The target was a DUF302 domain-containing protein from Aureimonas, possibly just one domain of the full protein. Its site lay mostly on helices near the C-terminus, where small side chains sat among charged ones, and extended to the chain's tail and a few neighboring segments. Every structure and binding effect described here was computed, so however plausible, each is a prediction and not a measurement.

The target's sequence was: MQRILRTTLVAFAILGSMAAARAADGLNVRDATGSVEEAVSRLTAAIKDAGAKVVAVVDHAENARSVGKELPDTTLVIFGNPKLGTSLIEENSLVALDLPQKMLVWRDGETTKVGYLEPEVMATRYGIAPEAGPVSTMTAAMDRLANAAASPR

The starting design, a minibinder of 88 residues, was: NEIIEALKEEIEELSDAIDYLDKAAWAVDDELIDLGSMEDKDEESAERRQRTMATLFRILPILQTAIRALYAELFEVNAELAEEEAAQ

The binder met the target with two helices. From the first, Trp26 lay against the target's Ala50, Ala141, Arg144 and Leu145, while Asp19, Asp29 and Asp34 paired with its Arg153, Arg144 and Lys83, respectively. From the second, Gln64 and Arg68 reached the target's Asp143. Each mutant was built from, and compared with, the best design so far, which I'll call the parent sequence. The mutated residues were always the binder's.

Applied to this binder, Ser15 to Glu was predicted to be highly detrimental to binding. The serine, on the first helix, had only grazed the target's Arg153. A glutamate might have been expected to pair with that arginine, but the mutant could not be placed reliably on the target, and the contacts did not reveal why.

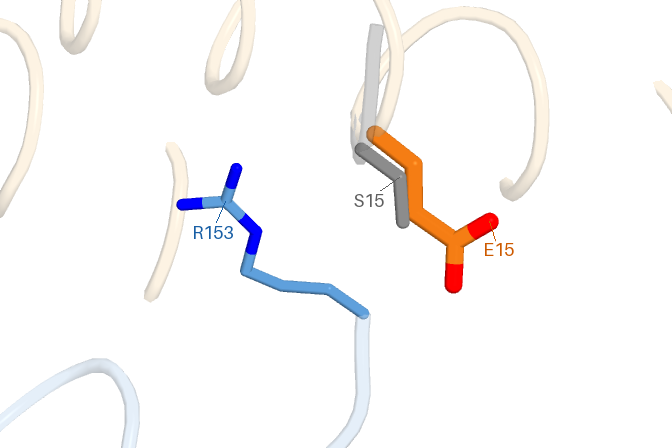
Ser15 to Glu beside the target's Arg153, with the old side chain in gray, the new one in orange and target residues in blue. Each close-up shows one of several predicted models, with close polar atoms joined by dashes; a bond that most other predictions lack is treated as absent in the text.

Phe57 to His gave a worse binder, by prediction. On the second helix, the phenylalanine had rested against the target's Gly133 and Ser136, and histidine kept only Gly133. In this parent sequence, the smaller, more polar ring seemed to cover that patch less well.

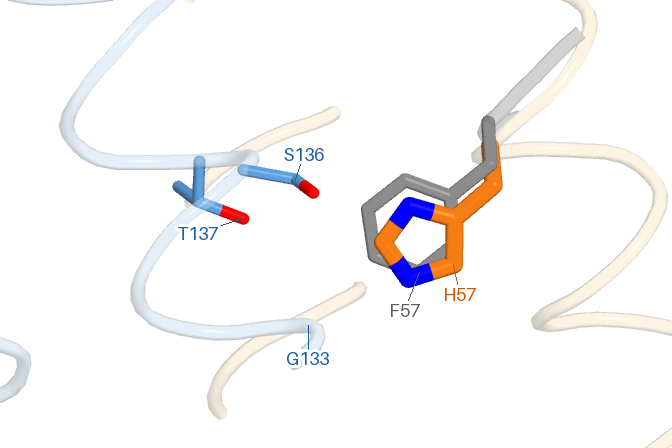
Phe57 to His, with the target's Gly133, Ser136 and Thr137.

With Ser37 to Asp, Leu60 to Arg and Asn78 to His in place, the binder was predicted to outperform the parent sequence. Leu60 had touched the target's Ala140, and arginine kept that contact while reaching Ser136 and Thr137, a long hydrogen-bond donor meeting hydroxyl-bearing residues. His78 settled against the target's Pro152, which asparagine had only brushed, and Asp37 came just within reach of Ser87. The binder's Tyr71 stopped leaning on Arg153. No single mutation could take the credit, and all three were carried forward.

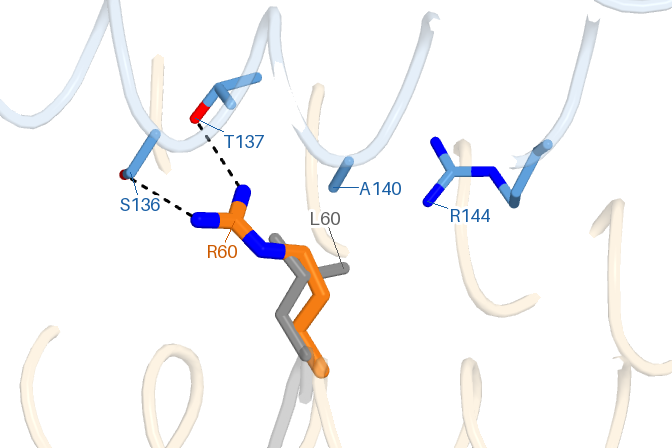
Leu60 to Arg, with the target's Ser136, Thr137, Ala140 and Arg144.

For Arg60 to Lys together with Arg68 to Lys, predicted binding went down sharply. Arg60's hydrogen bonds and Arg68's salt bridge to the target's Asp143 gave way to an uncertain pose. Lysine keeps the charge but is shorter and lacks arginine's flat, multiply donating head, so charge alone was apparently insufficient at one or both positions.

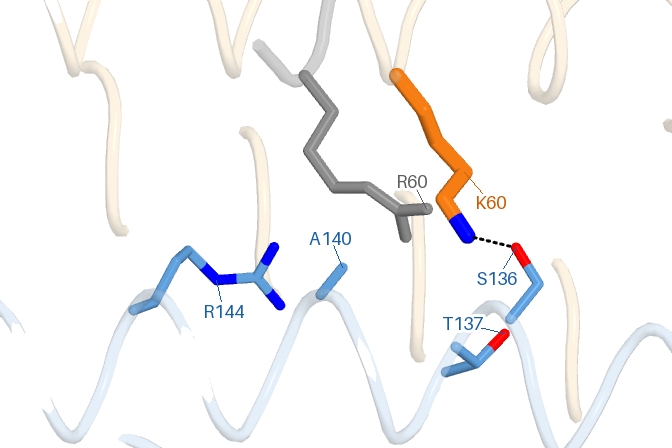
Arg60 to Lys, with the target's Ser136, Thr137, Ala140 and Arg144.

Leu32 to Asn was predicted to be detrimental to binding. The leucine, on the first helix, had made only glancing contact with the target's Thr137. Asparagine made no lasting contact, and the neighboring Ile33 lost Thr137 as well. Perhaps the leucine had helped hold this stretch in position, a job less suited to a polar residue that is a poor helix former.

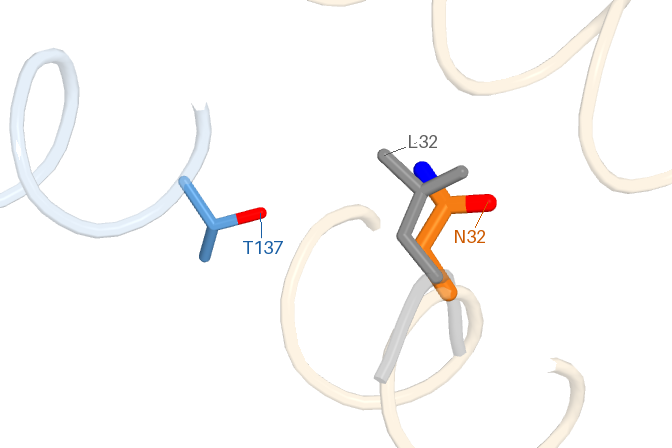
Leu32 to Asn beside the target's Thr137.

Tyr71 to Ala made a better binder in the prediction. The tyrosine, on the second helix, had lain across the target's Asn147, Ala148 and Ser151 and hydrogen-bonded to Arg153. Alanine kept only Asn147, but the binder's Ser15 now met Arg153, Leu74 met Ser151, and Phe75 met Asp31. Removing the ring probably let the surrounding surfaces close up, so a residue with extensive contacts may still have been in the way. Ala71 joined the parent sequence.

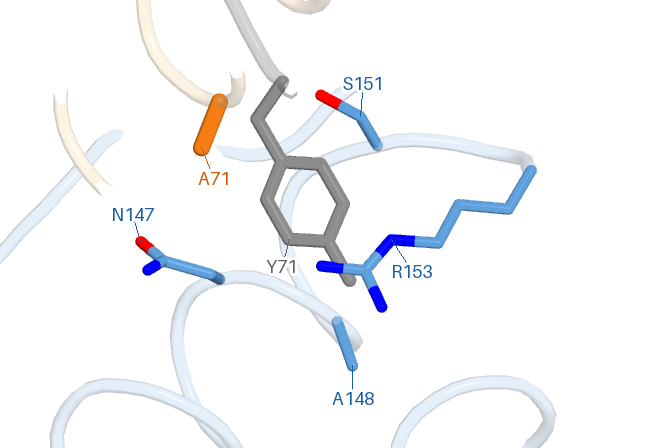
Tyr71 to Ala, with the target's Asn147, Ala148, Ser151 and Arg153.

Carrying Trp26 to Asn and Arg60 to Gln, the binder fell far short of the parent sequence in predicted binding. No dependable pose emerged. Asparagine could hardly cover the largely nonpolar patch that tryptophan had occupied around the target's Ala141 and Leu145, and glutamine had less reach toward Ser136 and Thr137. Either loss might have been enough.

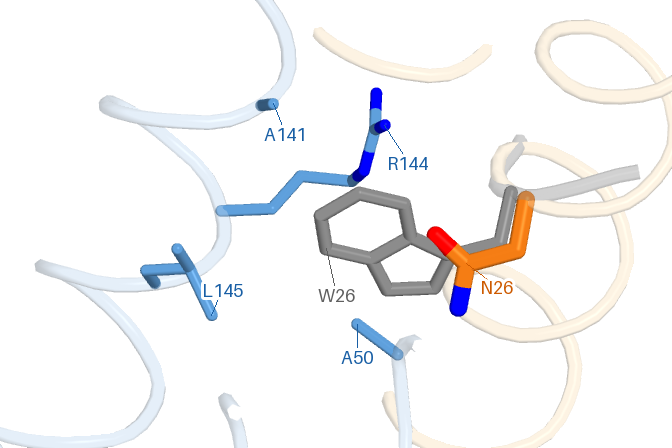
Trp26 to Asn, overlaid on the parent's pose, with the target's Ala50, Ala141, Arg144 and Leu145.

With Ala25 to Gln, Trp26 to Glu and His78 to Ile, predicted binding dropped steeply. The complex became uncertain, leaving only the old contacts to reason from. Glutamine added bulk where alanine had fitted against the target's Arg144, glutamate brought charge to the tryptophan's nonpolar patch, and isoleucine could not reproduce histidine's hydrogen bond to the backbone of Pro152.

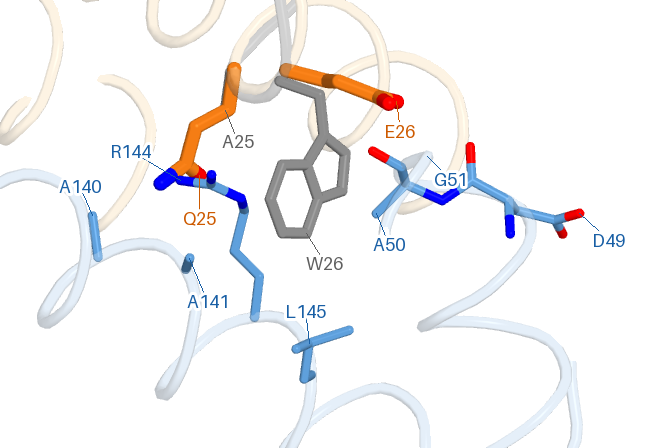
Trp26 to Glu and Ala25 to Gln, overlaid on the parent's pose, near the target's Ala50, Ala141, Arg144 and Leu145.

Applied alone, Asp29 to Ser was predicted to be very harmful to binding. The aspartate, one turn along from Trp26, had touched the target's Thr137 and formed a salt bridge with Arg144. With the short, neutral serine, no trustworthy pose remained, which suggested that this charge pair was an anchor.

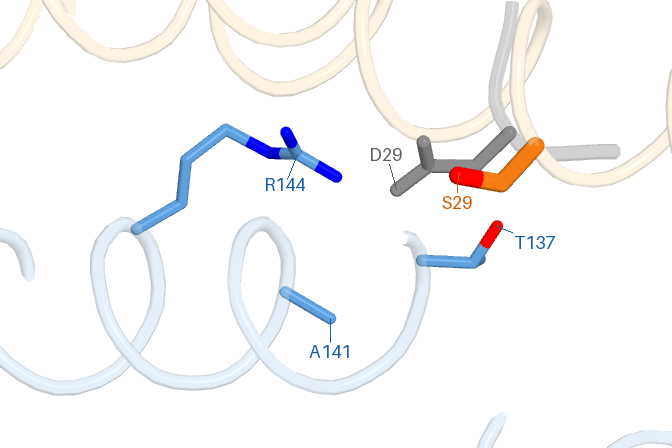
Asp29 to Ser, overlaid on the parent's pose, with the target's Thr137, Ala141 and Arg144.

Asp22 to Ala, Arg60 to Tyr and Leu74 to Phe yielded a far worse predicted binder. Asp22 had by then been pairing with the target's Arg153, which alanine could not do. Rigid rings also replaced the flexible side chains beside the target's Thr137 and Ser151. The mutant had no convincing placement, and the three effects could not be separated.

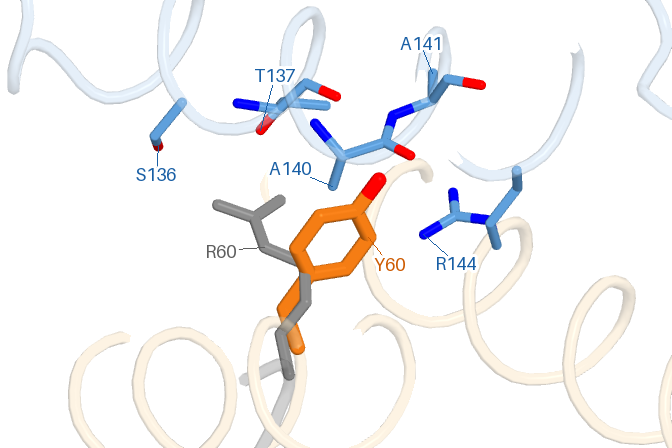
Arg60 to Tyr, overlaid on the parent's pose, near the target's Ser136, Thr137 and Ala140.

With Phe57 to His and Pro61 to Ala in place, the binder surpassed the parent sequence in predicted binding. Phe57 had been resting on the target's Gly133 alone, and histidine only skimmed Gly133 and Ser136. Neither residue at position 61 held a target contact, although the binder's Ile18 gained one with Arg153. Proline disrupts helices, so alanine may have regularized the second helix. That would fit histidine having done poorly by itself, but the parent sequence had changed since, and alanine was never tried alone. Both mutations were kept.

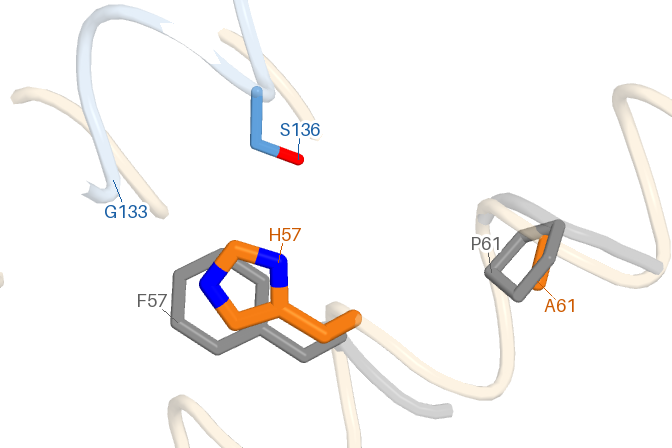
Phe57 to His and Pro61 to Ala, with the target's Gly133 and Ser136.

For Arg60 to Tyr on its own, predicted binding went far down. The arginine's contacts with the target's Ser136, Thr137 and Ala140 were replaced by no well-defined pose at all. A stiff ring presumably could neither follow arginine's path nor tuck in as the original leucine had.

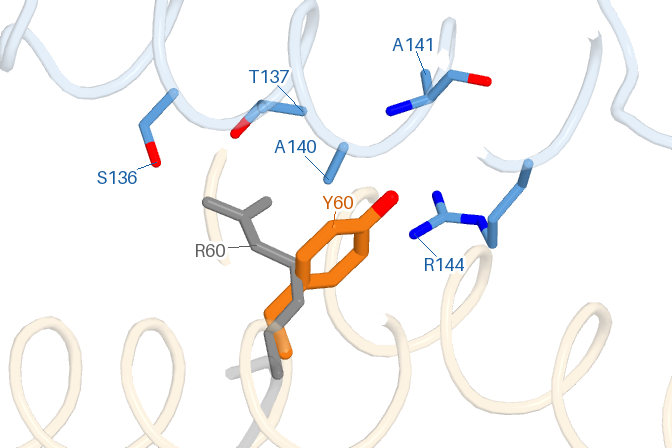
Arg60 to Tyr, overlaid on the parent's pose, with the target's Ser136, Thr137, Ala140, Ala141 and Arg144.

Gln64 to Arg with Leu74 to Lys was predicted to be severely detrimental. Gln64 had hydrogen-bonded to the target's Asp143, Arg144 and the backbone of Ala140, a setting suited to an amide that both donates and accepts. Arginine only donates and would bring like charge up to Arg144, while lysine replaced a nonpolar contact with Ser151. Either could account for the mutant's unreliable pose.

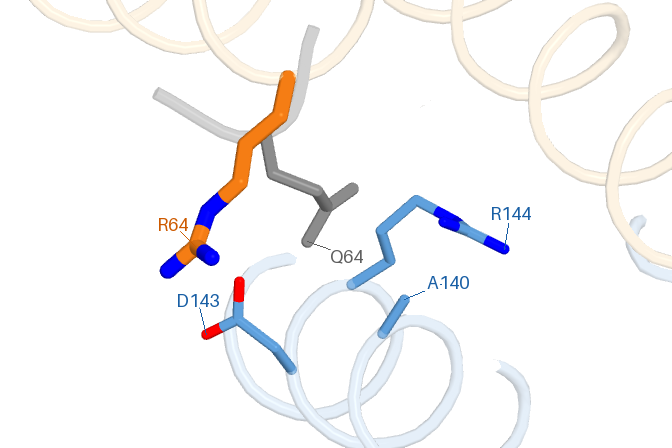
Gln64 to Arg, with the target's Ala140, Asp143 and Arg144.

Asp34 to Trp and Phe75 to His produced a worse binder, as modelled. Tryptophan gave up the salt bridge to the target's Lys83 and found nothing in return. His75 kept the phenylalanine's contacts with Asp31 and Ala32 and added hydrogen bonds to Thr33 and Ser151, while the binder's Ile67 picked up Arg144. The lost charge pair may have outweighed these gains, though burying a more polar ring could also have had a cost.

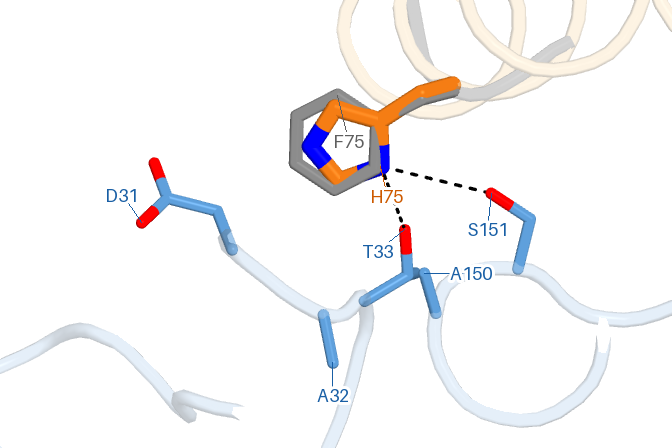
Phe75 to His, with the parent overlaid on the new pose, near the target's Asp31, Ala32, Thr33 and Ser151.

With Trp26 to Asn, Phe75 to Asp and His78 to Arg, the binder was predicted to underperform the parent sequence badly. Its position on the target was again unresolved. Besides removing the tryptophan from its patch, these mutations put an acid near the target's Asp31, inviting repulsion, and took away the ring that had lain against Pro152.

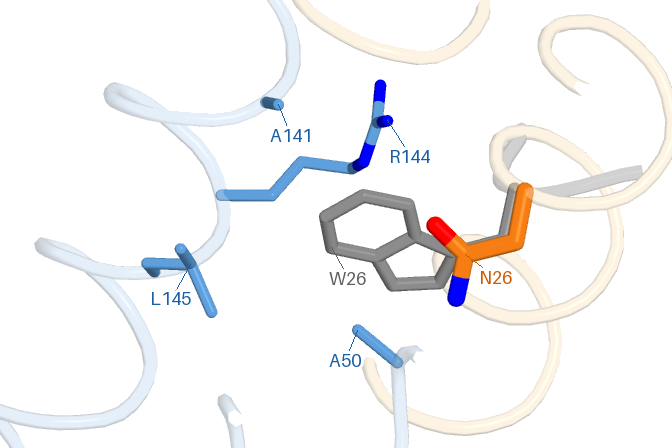
Trp26 to Asn, overlaid on the parent's pose, with the target's Ala50, Ala141, Arg144 and Leu145.

On changing Arg68 to Leu, predicted binding fell heavily. The arginine had both leaned on the target's Asp143 and formed a salt bridge with it, and the mutant had no credible pose. Leucine offered that carboxylate no partner, so this pair, too, looked like an anchor.

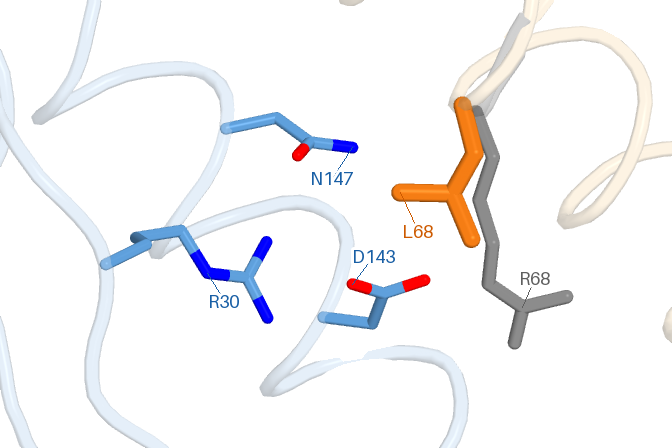
Arg68 to Leu, overlaid on the parent's pose, with the target's Arg30, Asp143 and Asn147.

Asp22 to Glu with Phe75 to Ile was predicted to do great harm to binding. Glutamate preserved the salt bridge to the target's Arg153, but isoleucine left Asp31 and Ala32 and only brushed Ser151. The binder's Ile18, Ala71 and Leu74 also lost their contacts. The missing ring, the longer acid, or both may have loosened this end of the interface.

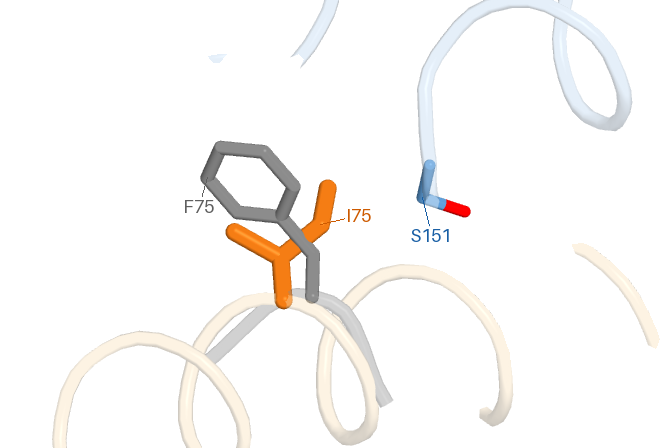
Phe75 to Ile, with the parent overlaid on the new pose, beside the target's Ser151.

Ser15 to Tyr, Ile18 to Tyr and Asp34 to Ser made for a worse predicted binder. Tyr15 stayed against the target's Arg153, but Tyr18 left it for faint contacts with Arg144, Asn147 and Ala148, and Ser34 lost Lys83. The binder's His78 gained a hydrogen bond to the backbone of Arg153, yet Asp22 lost its salt bridge and Leu74 its contact with Ser151. The rings may have crowded the target's tail, although the loss at Lys83 could have mattered as much.

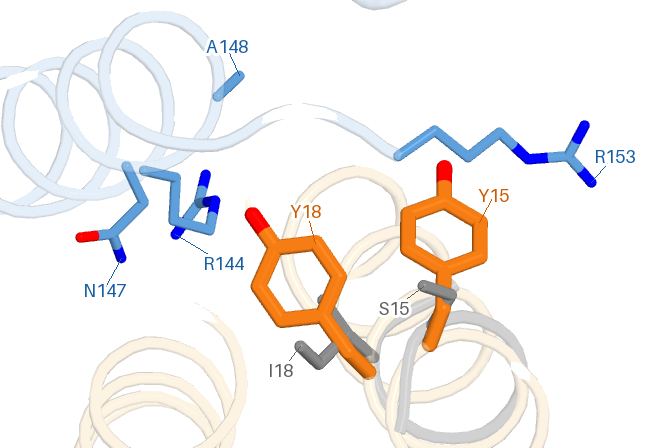
Ser15 to Tyr and Ile18 to Tyr, with the parent overlaid on the new pose, near the target's Arg144, Asn147, Ala148 and Arg153.

The best design overall therefore carried Ser37 to Asp, Phe57 to His, Leu60 to Arg, Pro61 to Ala, Tyr71 to Ala and Asn78 to His. It was predicted to bind far better than the starting design, with a confidently modelled interface.

Its sequence was: NEIIEALKEEIEELSDAIDYLDKAAWAVDDELIDLGDMEDKDEESAERRQRTMATLHRIRAILQTAIRALAAELFEVHAELAEEEAAQ

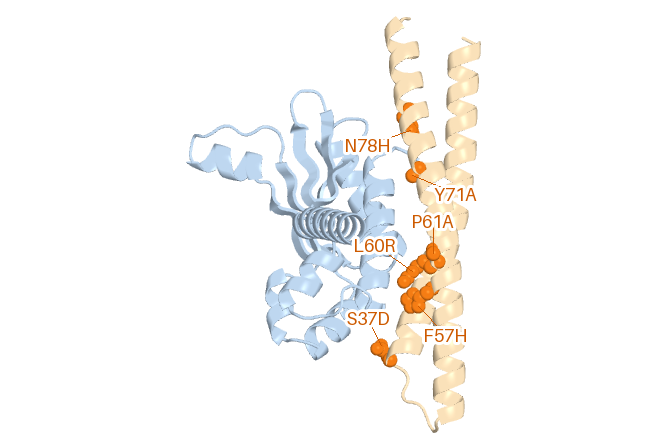
The final complex, with the target in pale blue, the binder in pale orange and side chains that differ from the start as orange spheres.

So what did this target want from a binder? At the center, the predictions favored Asp29 opposite the target's Arg144, Arg68 opposite Asp143, and Arg60 reaching Ser136 and Thr137. A single substitution at any of these was very costly. They also favored a large aromatic, Trp26, on the patch around Ala141 and Leu145, and an amide, Gln64, by Asp143 and Arg144, though those were only changed alongside other residues.

Toward the edges, the predictions favored a small residue at binder position 71 and a nonpolar one at 32. More tentatively, they favored aspartates at 22 and 34 for the target's Arg153 and Lys83, Phe75 against Asp31 and Ala32, His78 against Pro152, and alanine over proline at 61. They argued against glutamate at 15, tyrosine at 60, small or charged replacements for Trp26, and any assumption that a swap is safe because it keeps the charge.